# Designing a nanobody against the antitoxin HigA

The surface of HigA covered by the nanobody combines helices, where aromatic and aliphatic side chains lie among charged ones, with a loop region near the C-terminus. The target is the antitoxin of the HigAB toxin-antitoxin module from Rhizobium, or possibly one domain of it.

Target sequence: MFASDTSQELQNENEYRAALAEIRPYFEGEPDEGSDEAARFRMLFILIENYEAEHYPAVPAKATKTR

Starting nanobody: QVQLVESGGGLVQPGGSLRLSCAASGFKSRYIRMYWVRQAPGKGPEWLSHMYDVLGSKKYTDSVKGRFTISRDNAKNTLYLQMNSLKPDDTAVYYCVARDLVDPGYGYWGQGTQVTVSS

The two are predicted to dock like this:
């Protein structure tokens, strides 16, 4: 398996959860445009979106309880 | 507890504009993704747009791209949808939805706001 093709996708729920945890600080502190941090944020966003498009509905079901 | 309240809907002529607002409260984290979803009469819900707003990371369904703009005011915990060049096919109830971080198959939905585009 080519590493670049494999590394462009989250492979499982654990990696997805880690990506969610990693992306959170970027919402709290704006990275400089053009920085490595901005590039990482865009990559994380793409990875998360692609995983959710494959494993979760585009329109979330209505939650029945608060968490 | 997350609560979402939409407003800004109404009756507008084709070609007109509306700005929808979604006031959010009870957020524990800013990373819960917020979406605009609409449901036209007799149809299932249609995802329209979402954002992670720090770098302008915004996504739109093809039918609204170029006409609708999502934005967010973090100080007010408010999500916006600017709707321009409205068409009769845009008639629907518009919902604000926040995807659950713990169980991303689920989300918290507002009550919806009616948008009617008619001559």
């Amino acid at each position: 398996m080519f590493a670049s093709d494999t590394s462009q996708e989250l492979q499982n729920e654990n990696e997805y959860r880690a990506a969610l945890a990693e992306i959170r600080p970027y919402f709290e502190g704006e990275p400089d445009e053009g920085s490595d941090e901005a590039a990482r944020f865009r990559m994380l966003f793409i990875l998360i979106e692609n995983y959710e498009a494959e494993h979760y509905p585009a329109v979330p079901a209505k939650a029945t309880k608060t968490r | 507890q997350v609560q979402l309240v939409e407003s800004g809907g109404g009756l507008v002529q084709p070609g007109g504009s509306l700005r929808l607002s979604c006031a959010a409260s009870g957020f524990k984290s800013r990373y819960i993704r917020m979406y605009w979803v609409r449901q036209a009469p007799g149809k299932g819900p249609e995802w329209l747009s979402h954002m992670y707003d720090v770098l302008g990371s915004k996504k739109y369904t093809d039918s609204v791209k170029g006409r609708f703009t999502i934005s967010r005011d973090n100080a007010k915990n408010t999500l916006y949808l600017q709707m321009n060049s409205l068409k009769p096919d845009d008639t629907a109830v518009y919902y604000c939805v926040a995807r659950d971080l713990v169980d991303p198959g689920y989300g918290y939905w507002g009550q919806g706001t009616q948008v009617t585009v008619s001559s």

All structures and binding effects here, however plausible, were predicted rather than measured. Residues are numbered sequentially along each chain, not by an antibody scheme. Each variant was built on and compared with the working design, the best so far. Initially this was the starting nanobody, which could not be placed reliably on HigA.

## Y52L, S57T and G107Y

Together, Y52L, S57T and G107Y were predicted to weaken binding. They shrank one CDR2 side chain, branched another and put a ring on a CDR3 glycine. Neither design had a dependable placement, so contacts could not explain the difference.

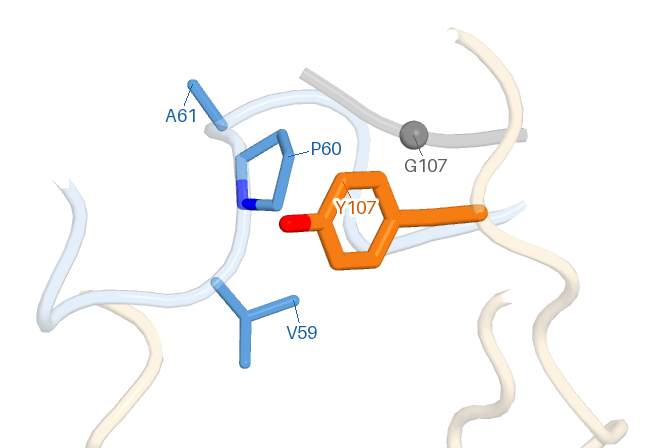
G107Y near target V59, P60 and A61, with the old side chain gray, the new one orange and target residues blue. Only one of the repeated predictions is pictured each time, with dashes for its possible hydrogen bonds; the text goes by what most predictions agree on, which may be fewer bonds.

## Y52V, L101I and G105E

The predicted effect of Y52V, L101I and G105E was positive, and this variant became the working design. The nanobody now had a defined position. In CDR2, V52 rested against target F45, while I101 in CDR3 met target F27 and F45. Such branched hydrocarbon side chains suit aromatic surfaces, which they shield from water.

Also in CDR3, E105 lay against target Y56 and formed a backbone hydrogen bond with target A61. The three substitutions arrived together, so none could take the credit alone.

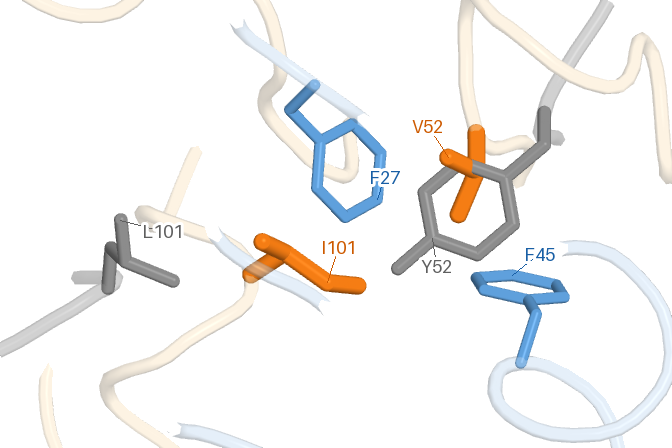
Y52V and L101I beside target F27 and F45, with the two designs superposed.

## Y31V, S57R and P104T

Combining Y31V, S57R and P104T had a negative predicted effect. Y31 in CDR1 had touched target F27 and E30 and hydrogen-bonded to the F27 backbone, while P104 in CDR3 had rested on target Y16, E52 and Y56. S57 had only grazed target F45. The variant could not be placed reliably. Valine lacks tyrosine's reach and hydroxyl, which may have contributed.

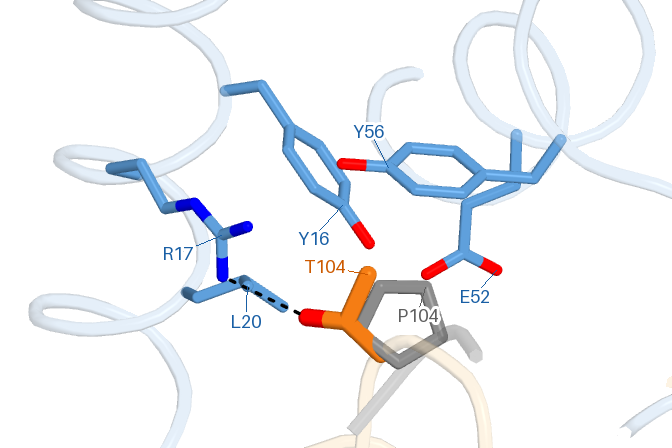
P104T near target Y16, L20, E52 and Y56.

## Y31R, G107T and Y108L

With Y31R, G107T and Y108L, predicted binding was essentially unchanged, and the working design stayed. R31 still touched target F27 but lost the hydrogen bond and brought positive charge close to target R24. In CDR3, T107 met target P60 but lacked glycine's backbone hydrogen bonds to target A61 and A63, and L108 let go of A63.

New contacts, including a salt bridge from binder R30 to target E30, may have offset these losses.

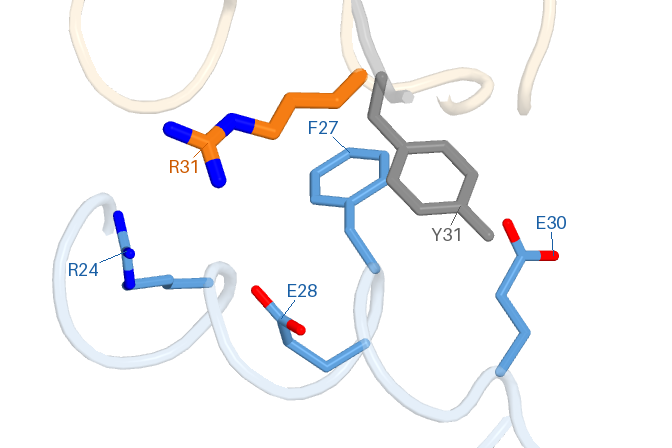
Y31R beside target R24, F27 and E30.

## I101F, Y106P and G107L

I101F, Y106P and G107L were predicted to weaken binding greatly, and no trustworthy complex emerged. I101 had fitted against target F27 and F45, where a ring might crowd. Y106 had lain along target A61 and A63, the residues to which G107 hydrogen-bonded. Proline restricts the backbone and lacks an amide hydrogen, so it could have disturbed that pairing.

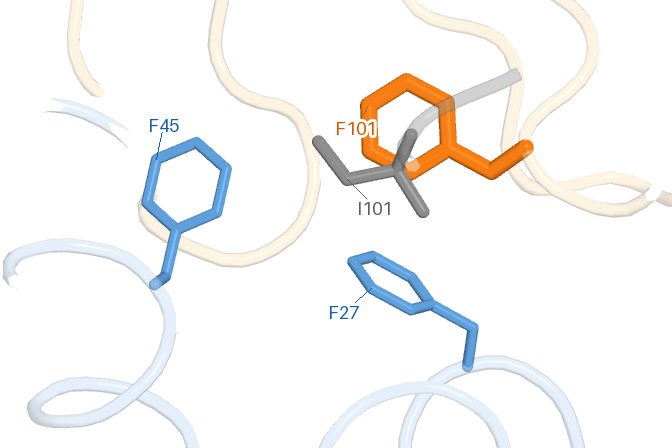
I101F beside target F27 and F45, with the two designs superposed.

## R99K, V102E and G107A

For the CDR3 substitutions R99K, V102E and G107A, the predicted effect was strongly negative. R99 had formed a salt bridge with target E52 and touched P60, V102 had leaned on target R24, and G107 had paired with the target's loop. Lysine keeps the charge but not arginine's flat, hydrogen-bonding end. Glutamate might seem a good partner for R24, but the variant had no reliable placement to support that idea.

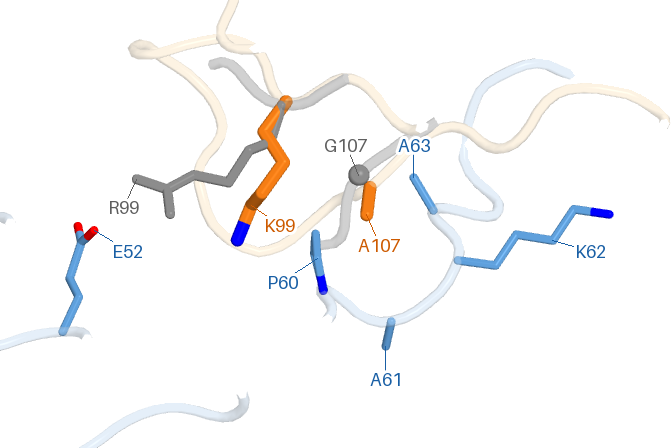
G107A and R99K near target E52, P60, A61 and A63, with the two designs superposed.

## R33H, P104L and G107I

The variant carrying R33H, P104L and G107I was predicted to bind much more weakly. R33 in CDR1 had touched target E49 and formed a salt bridge with E52. P104 and G107 had held CDR3 against target Y56 and the loop beyond it. Larger side chains at both positions may have distorted CDR3, but the variant's uncertain placement left the cause open.

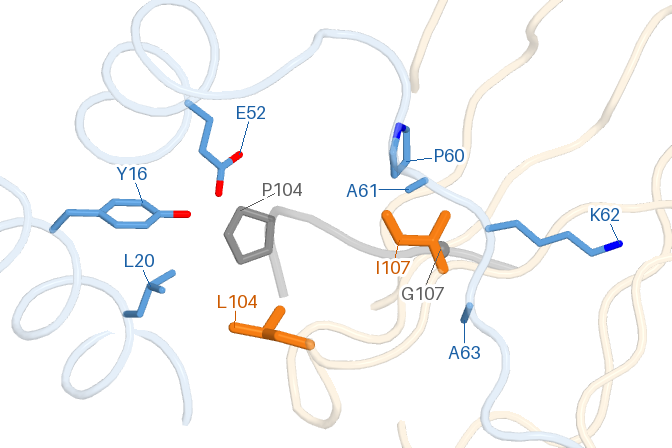
P104L and G107I near target Y16, E52, A61 and A63, with the two designs superposed.

## H50R, V97W and Y108E

H50R, V97W and Y108E had a large negative predicted effect. H50 in CDR2 had hydrogen-bonded to target E49, while V97 and Y108 in CDR3 had touched target P60 and A63, respectively. No dependable complex remained. Tryptophan may have been too large for valine's space, and glutamate offers little to a nonpolar alanine.

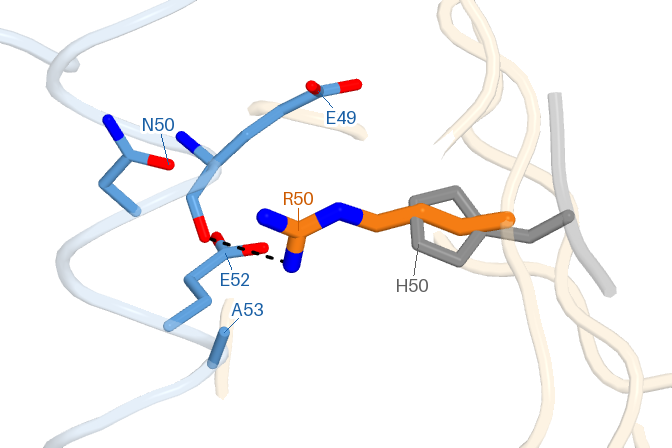
H50R near target E49, N50, E52 and A53.

## V102L, Y106I and G107D

Changing CDR3 with V102L, Y106I and G107D was predicted to weaken binding. The contact with target R24 and the pairing along target A61 and A63 gave way to an uncertain placement. Leucine only lengthened a hydrophobic side chain, whereas the other substitutions removed a ring and added charge beside the target's loop. Their effects could not be separated.

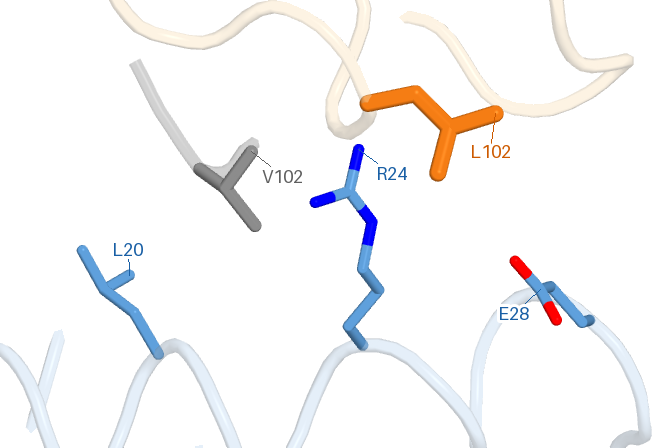
V102L near target L20, R24 and E28, with the two designs superposed.

## V52L, V102K and Y108E

The predicted effect of V52L, V102K and Y108E was negative. The original residues had touched target F45, R24 and A63, respectively, but the variant could not be positioned with confidence. Lysine may have been repelled by R24, and leucine may have fitted F45 less well than the compact valine.

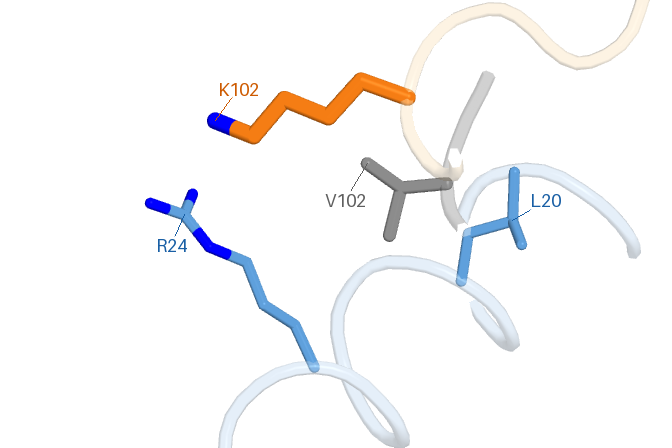
V102K near target L20 and R24.

## R33I

On its own, R33I was predicted to strengthen binding, and it was carried into the working design. Arginine's salt bridge with target E52 and contact with E49 disappeared, and isoleucine only brushed target F45. Binder Y31 lost its hydrogen bond to the target F27 backbone but reached R24, and binder V52 gained contact with F27.

These contacts did not clearly explain the gain. Burying a charge costs interactions with water, so perhaps this salt bridge had not repaid that cost.

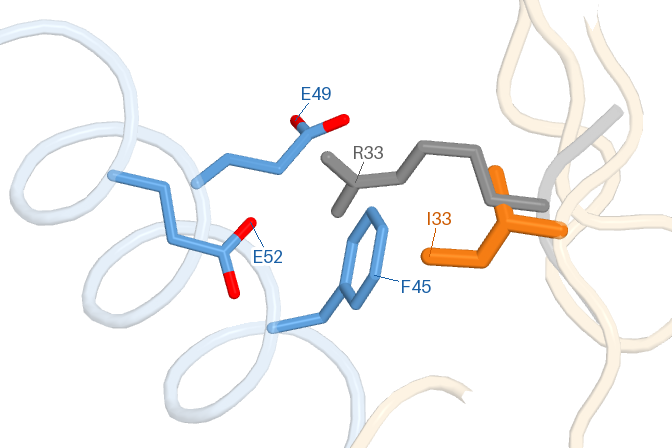
R33I beside target F45, E49 and E52.

## I32A, V54F and V102L

I32A, V54F and V102L had a strongly positive predicted effect, and all three entered the working design. In CDR2, V54 had touched target F27, E30 and F41. F54 instead lay against target F41, R42 and F45, with a backbone hydrogen bond to R42. A ring suits this patch because it can cover both aromatic neighbors and the flat end of an arginine.

Position 102 went from grazing target L20 and R24 to resting on F27, while position 32 in CDR1 had no consistent contact before or after. Binder Y31 gained target F41 and a hydrogen bond to E30, and binder L55 reached target I46, although binder H50 lost its bond to target E49. Better coverage of the hydrophobic patch probably helped, but no substitution was isolated.

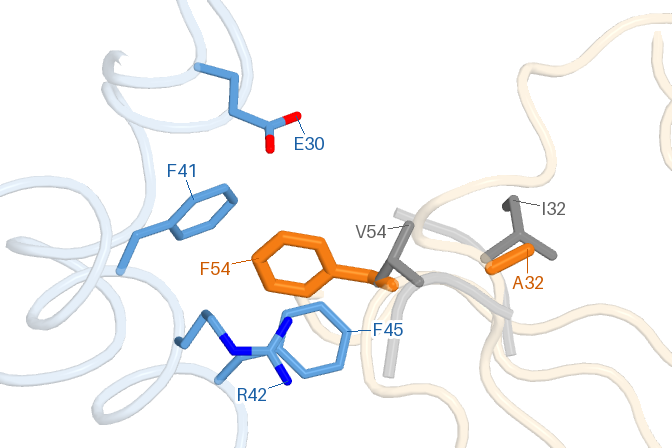
V54F and I32A near target E30, F41, R42 and F45, with the two designs superposed.

## P104D, Y106F and Y108A

P104D, Y106F and Y108A were predicted to weaken binding substantially. D104 gained a hydrogen bond to target Y56 but lost proline's contact with target E52, whose negative charge may have repelled it. F106 kept tyrosine's contacts with target A61 and A63, whereas A108 no longer reached A63. Binder E105 also left target Y56, so the new hydrogen bond came with losses around it.

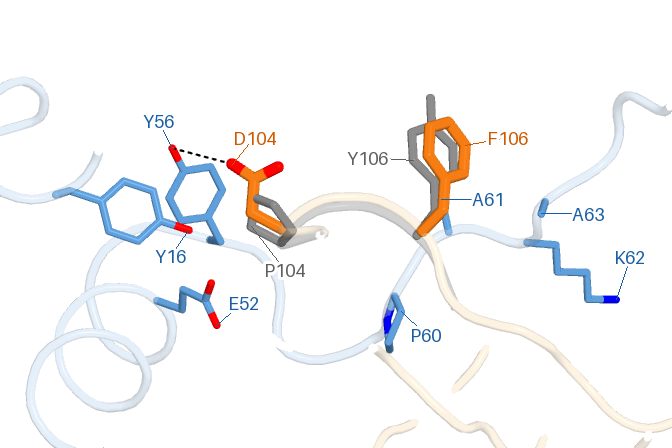
Y106F and P104D near target E52, Y56, A61 and A63.

## Y31P, R99Y and Y108F

For Y31P, R99Y and Y108F, the predicted effect was large and negative. Y31 had spanned target F27, E30, F41 and F45 and hydrogen-bonded to E30, but proline kept none of this. Y99 still touched target P60, yet replaced the salt bridge to target E52 with an uncharged hydrogen bond. F108 preserved the contact with target A63, making the other two substitutions likelier causes.

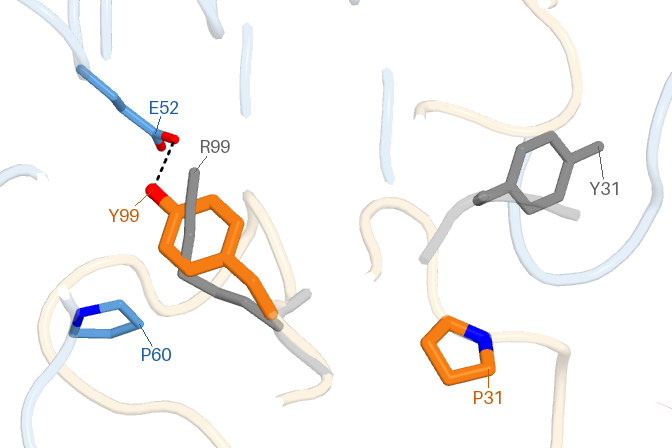
Y31P and R99Y with target E52 and P60, with the two designs superposed.

## V52N, Y106I and G107D

A sharp weakening of binding was predicted for V52N, Y106I and G107D. N52 stayed against target F45 and added a hydrogen bond to E49. However, I106 lost contact with the target, and D107 only skimmed target A58, without glycine's backbone bonds to A61 and A63. Binder Y35 and V97 also left target P60, suggesting that the hold on the target's loop had slipped.

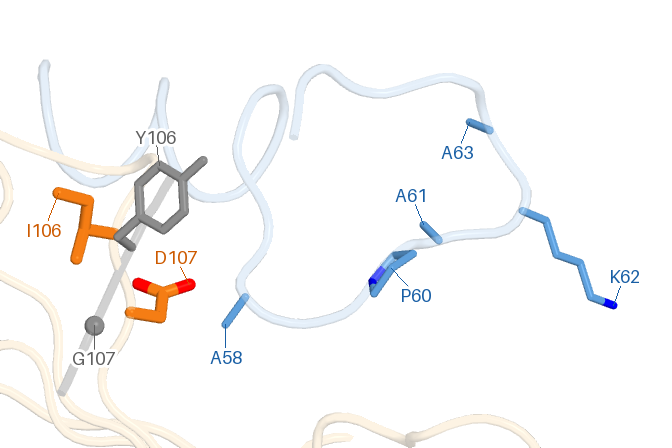
G107D and Y106I near target A58, P60, A61 and A63.

## S57T, Y106I and G107A

S57T, Y106I and G107A had a negative predicted effect. Position 57 made no lasting contact in either form. A107 kept the backbone bonds to target A61 and A63 and touched P60, so a methyl group could be accommodated. I106, though, only grazed the alanines that tyrosine had covered, and binder E105 lost its backbone bond to target A61. Losing the ring may have loosened the pairing.

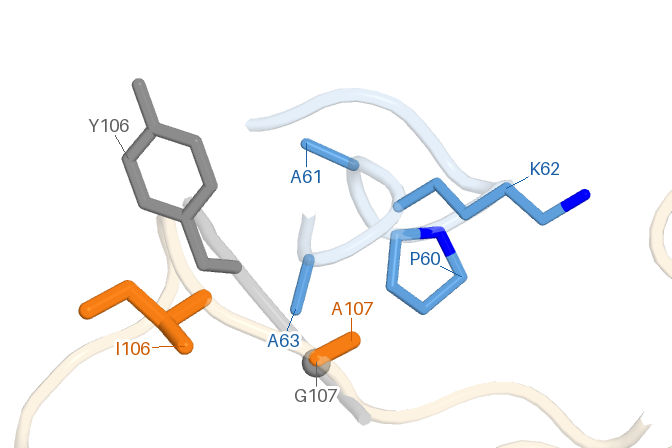
G107A and Y106I beside target P60, A61, K62 and A63.

## P104A

P104A alone had a neutral predicted effect and was not carried forward. Alanine touched target E52 and Y56 just as proline had. A small nonpolar side chain therefore seemed sufficient, even without proline's rigid ring.

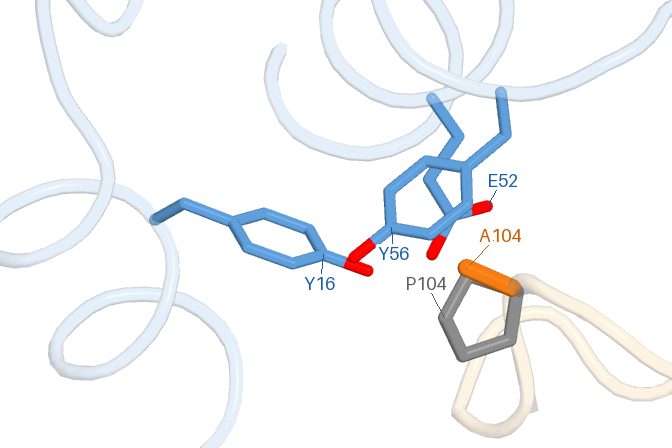
P104A beside target Y16, E52 and Y56.

## I33V, F54R and Y106M

I33V, F54R and Y106M were predicted to weaken binding markedly. Position 33 had no consistent contact either way, and M106 still touched target A61 and A63. R54 abandoned target F41, R42 and F45 for a salt bridge with target E30. Binder Y31 lost its bond to E30 and its contact with F41, and binder L55 left target I46. The new charge pair probably could not compensate for the lost hydrophobic contacts.

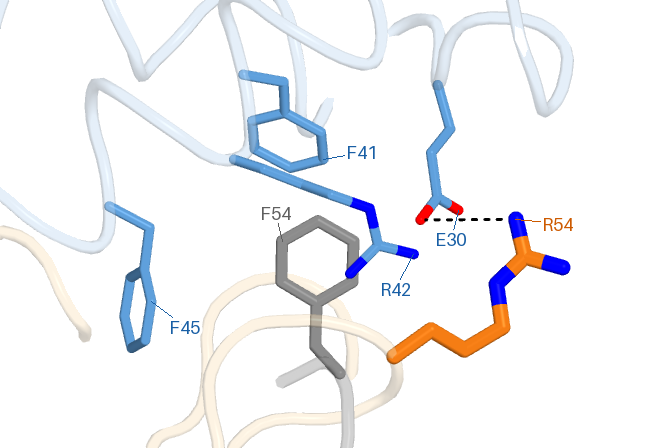
F54R near target E30, F41, R42 and F45.

## The final design

The best design overall carried I32A, R33I, Y52V, V54F, L101I, V102L and G105E. It had a confidently modelled interface and was predicted to bind far more strongly than the starting nanobody.

Final sequence: QVQLVESGGGLVQPGGSLRLSCAASGFKSRYAIMYWVRQAPGKGPEWLSHMVDFLGSKKYTDSVKGRFTISRDNAKNTLYLQMNSLKPDDTAVYYCVARDILDPEYGYWGQGTQVTVSS

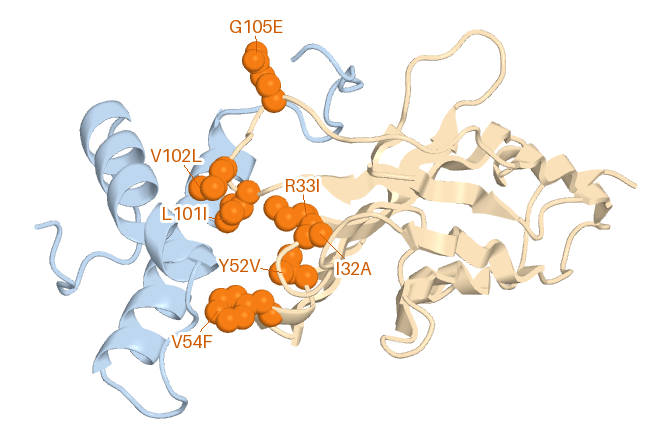
The final complex, with the target pale blue, the binder pale orange and side chains that differ from the start shown as orange spheres.

## What this target wants from a binder

The predictions favored hydrophobic coverage of target F27, F41, F45 and I46. Aromatic rings at binder positions 31 and 54 supplied it, together with aliphatic side chains at 52, 55, 101 and 102. Around this patch, binder R30, R99 and D103 formed salt bridges with target E30, E52 and R67, respectively. Position 33 did better with isoleucine than arginine, while 104 accepted either proline or alanine.

Along the target's loop, the predictions favored backbone pairing with A61 and A63 through binder E105 and G107, with tyrosine at 106. Binder Y35 and V97 supported target P60, and framework residues V37, W47 and W109 covered target A58, V59 and K62.

Most substitutions were tested in groups, so the cautions are inferences. The predictions argued against proline at 31 or 106, charge at 54, 102 or 104, and bulky or acidic residues at 107. They also discouraged trading hydrophobic contacts or backbone pairing for a new salt bridge or side-chain hydrogen bond.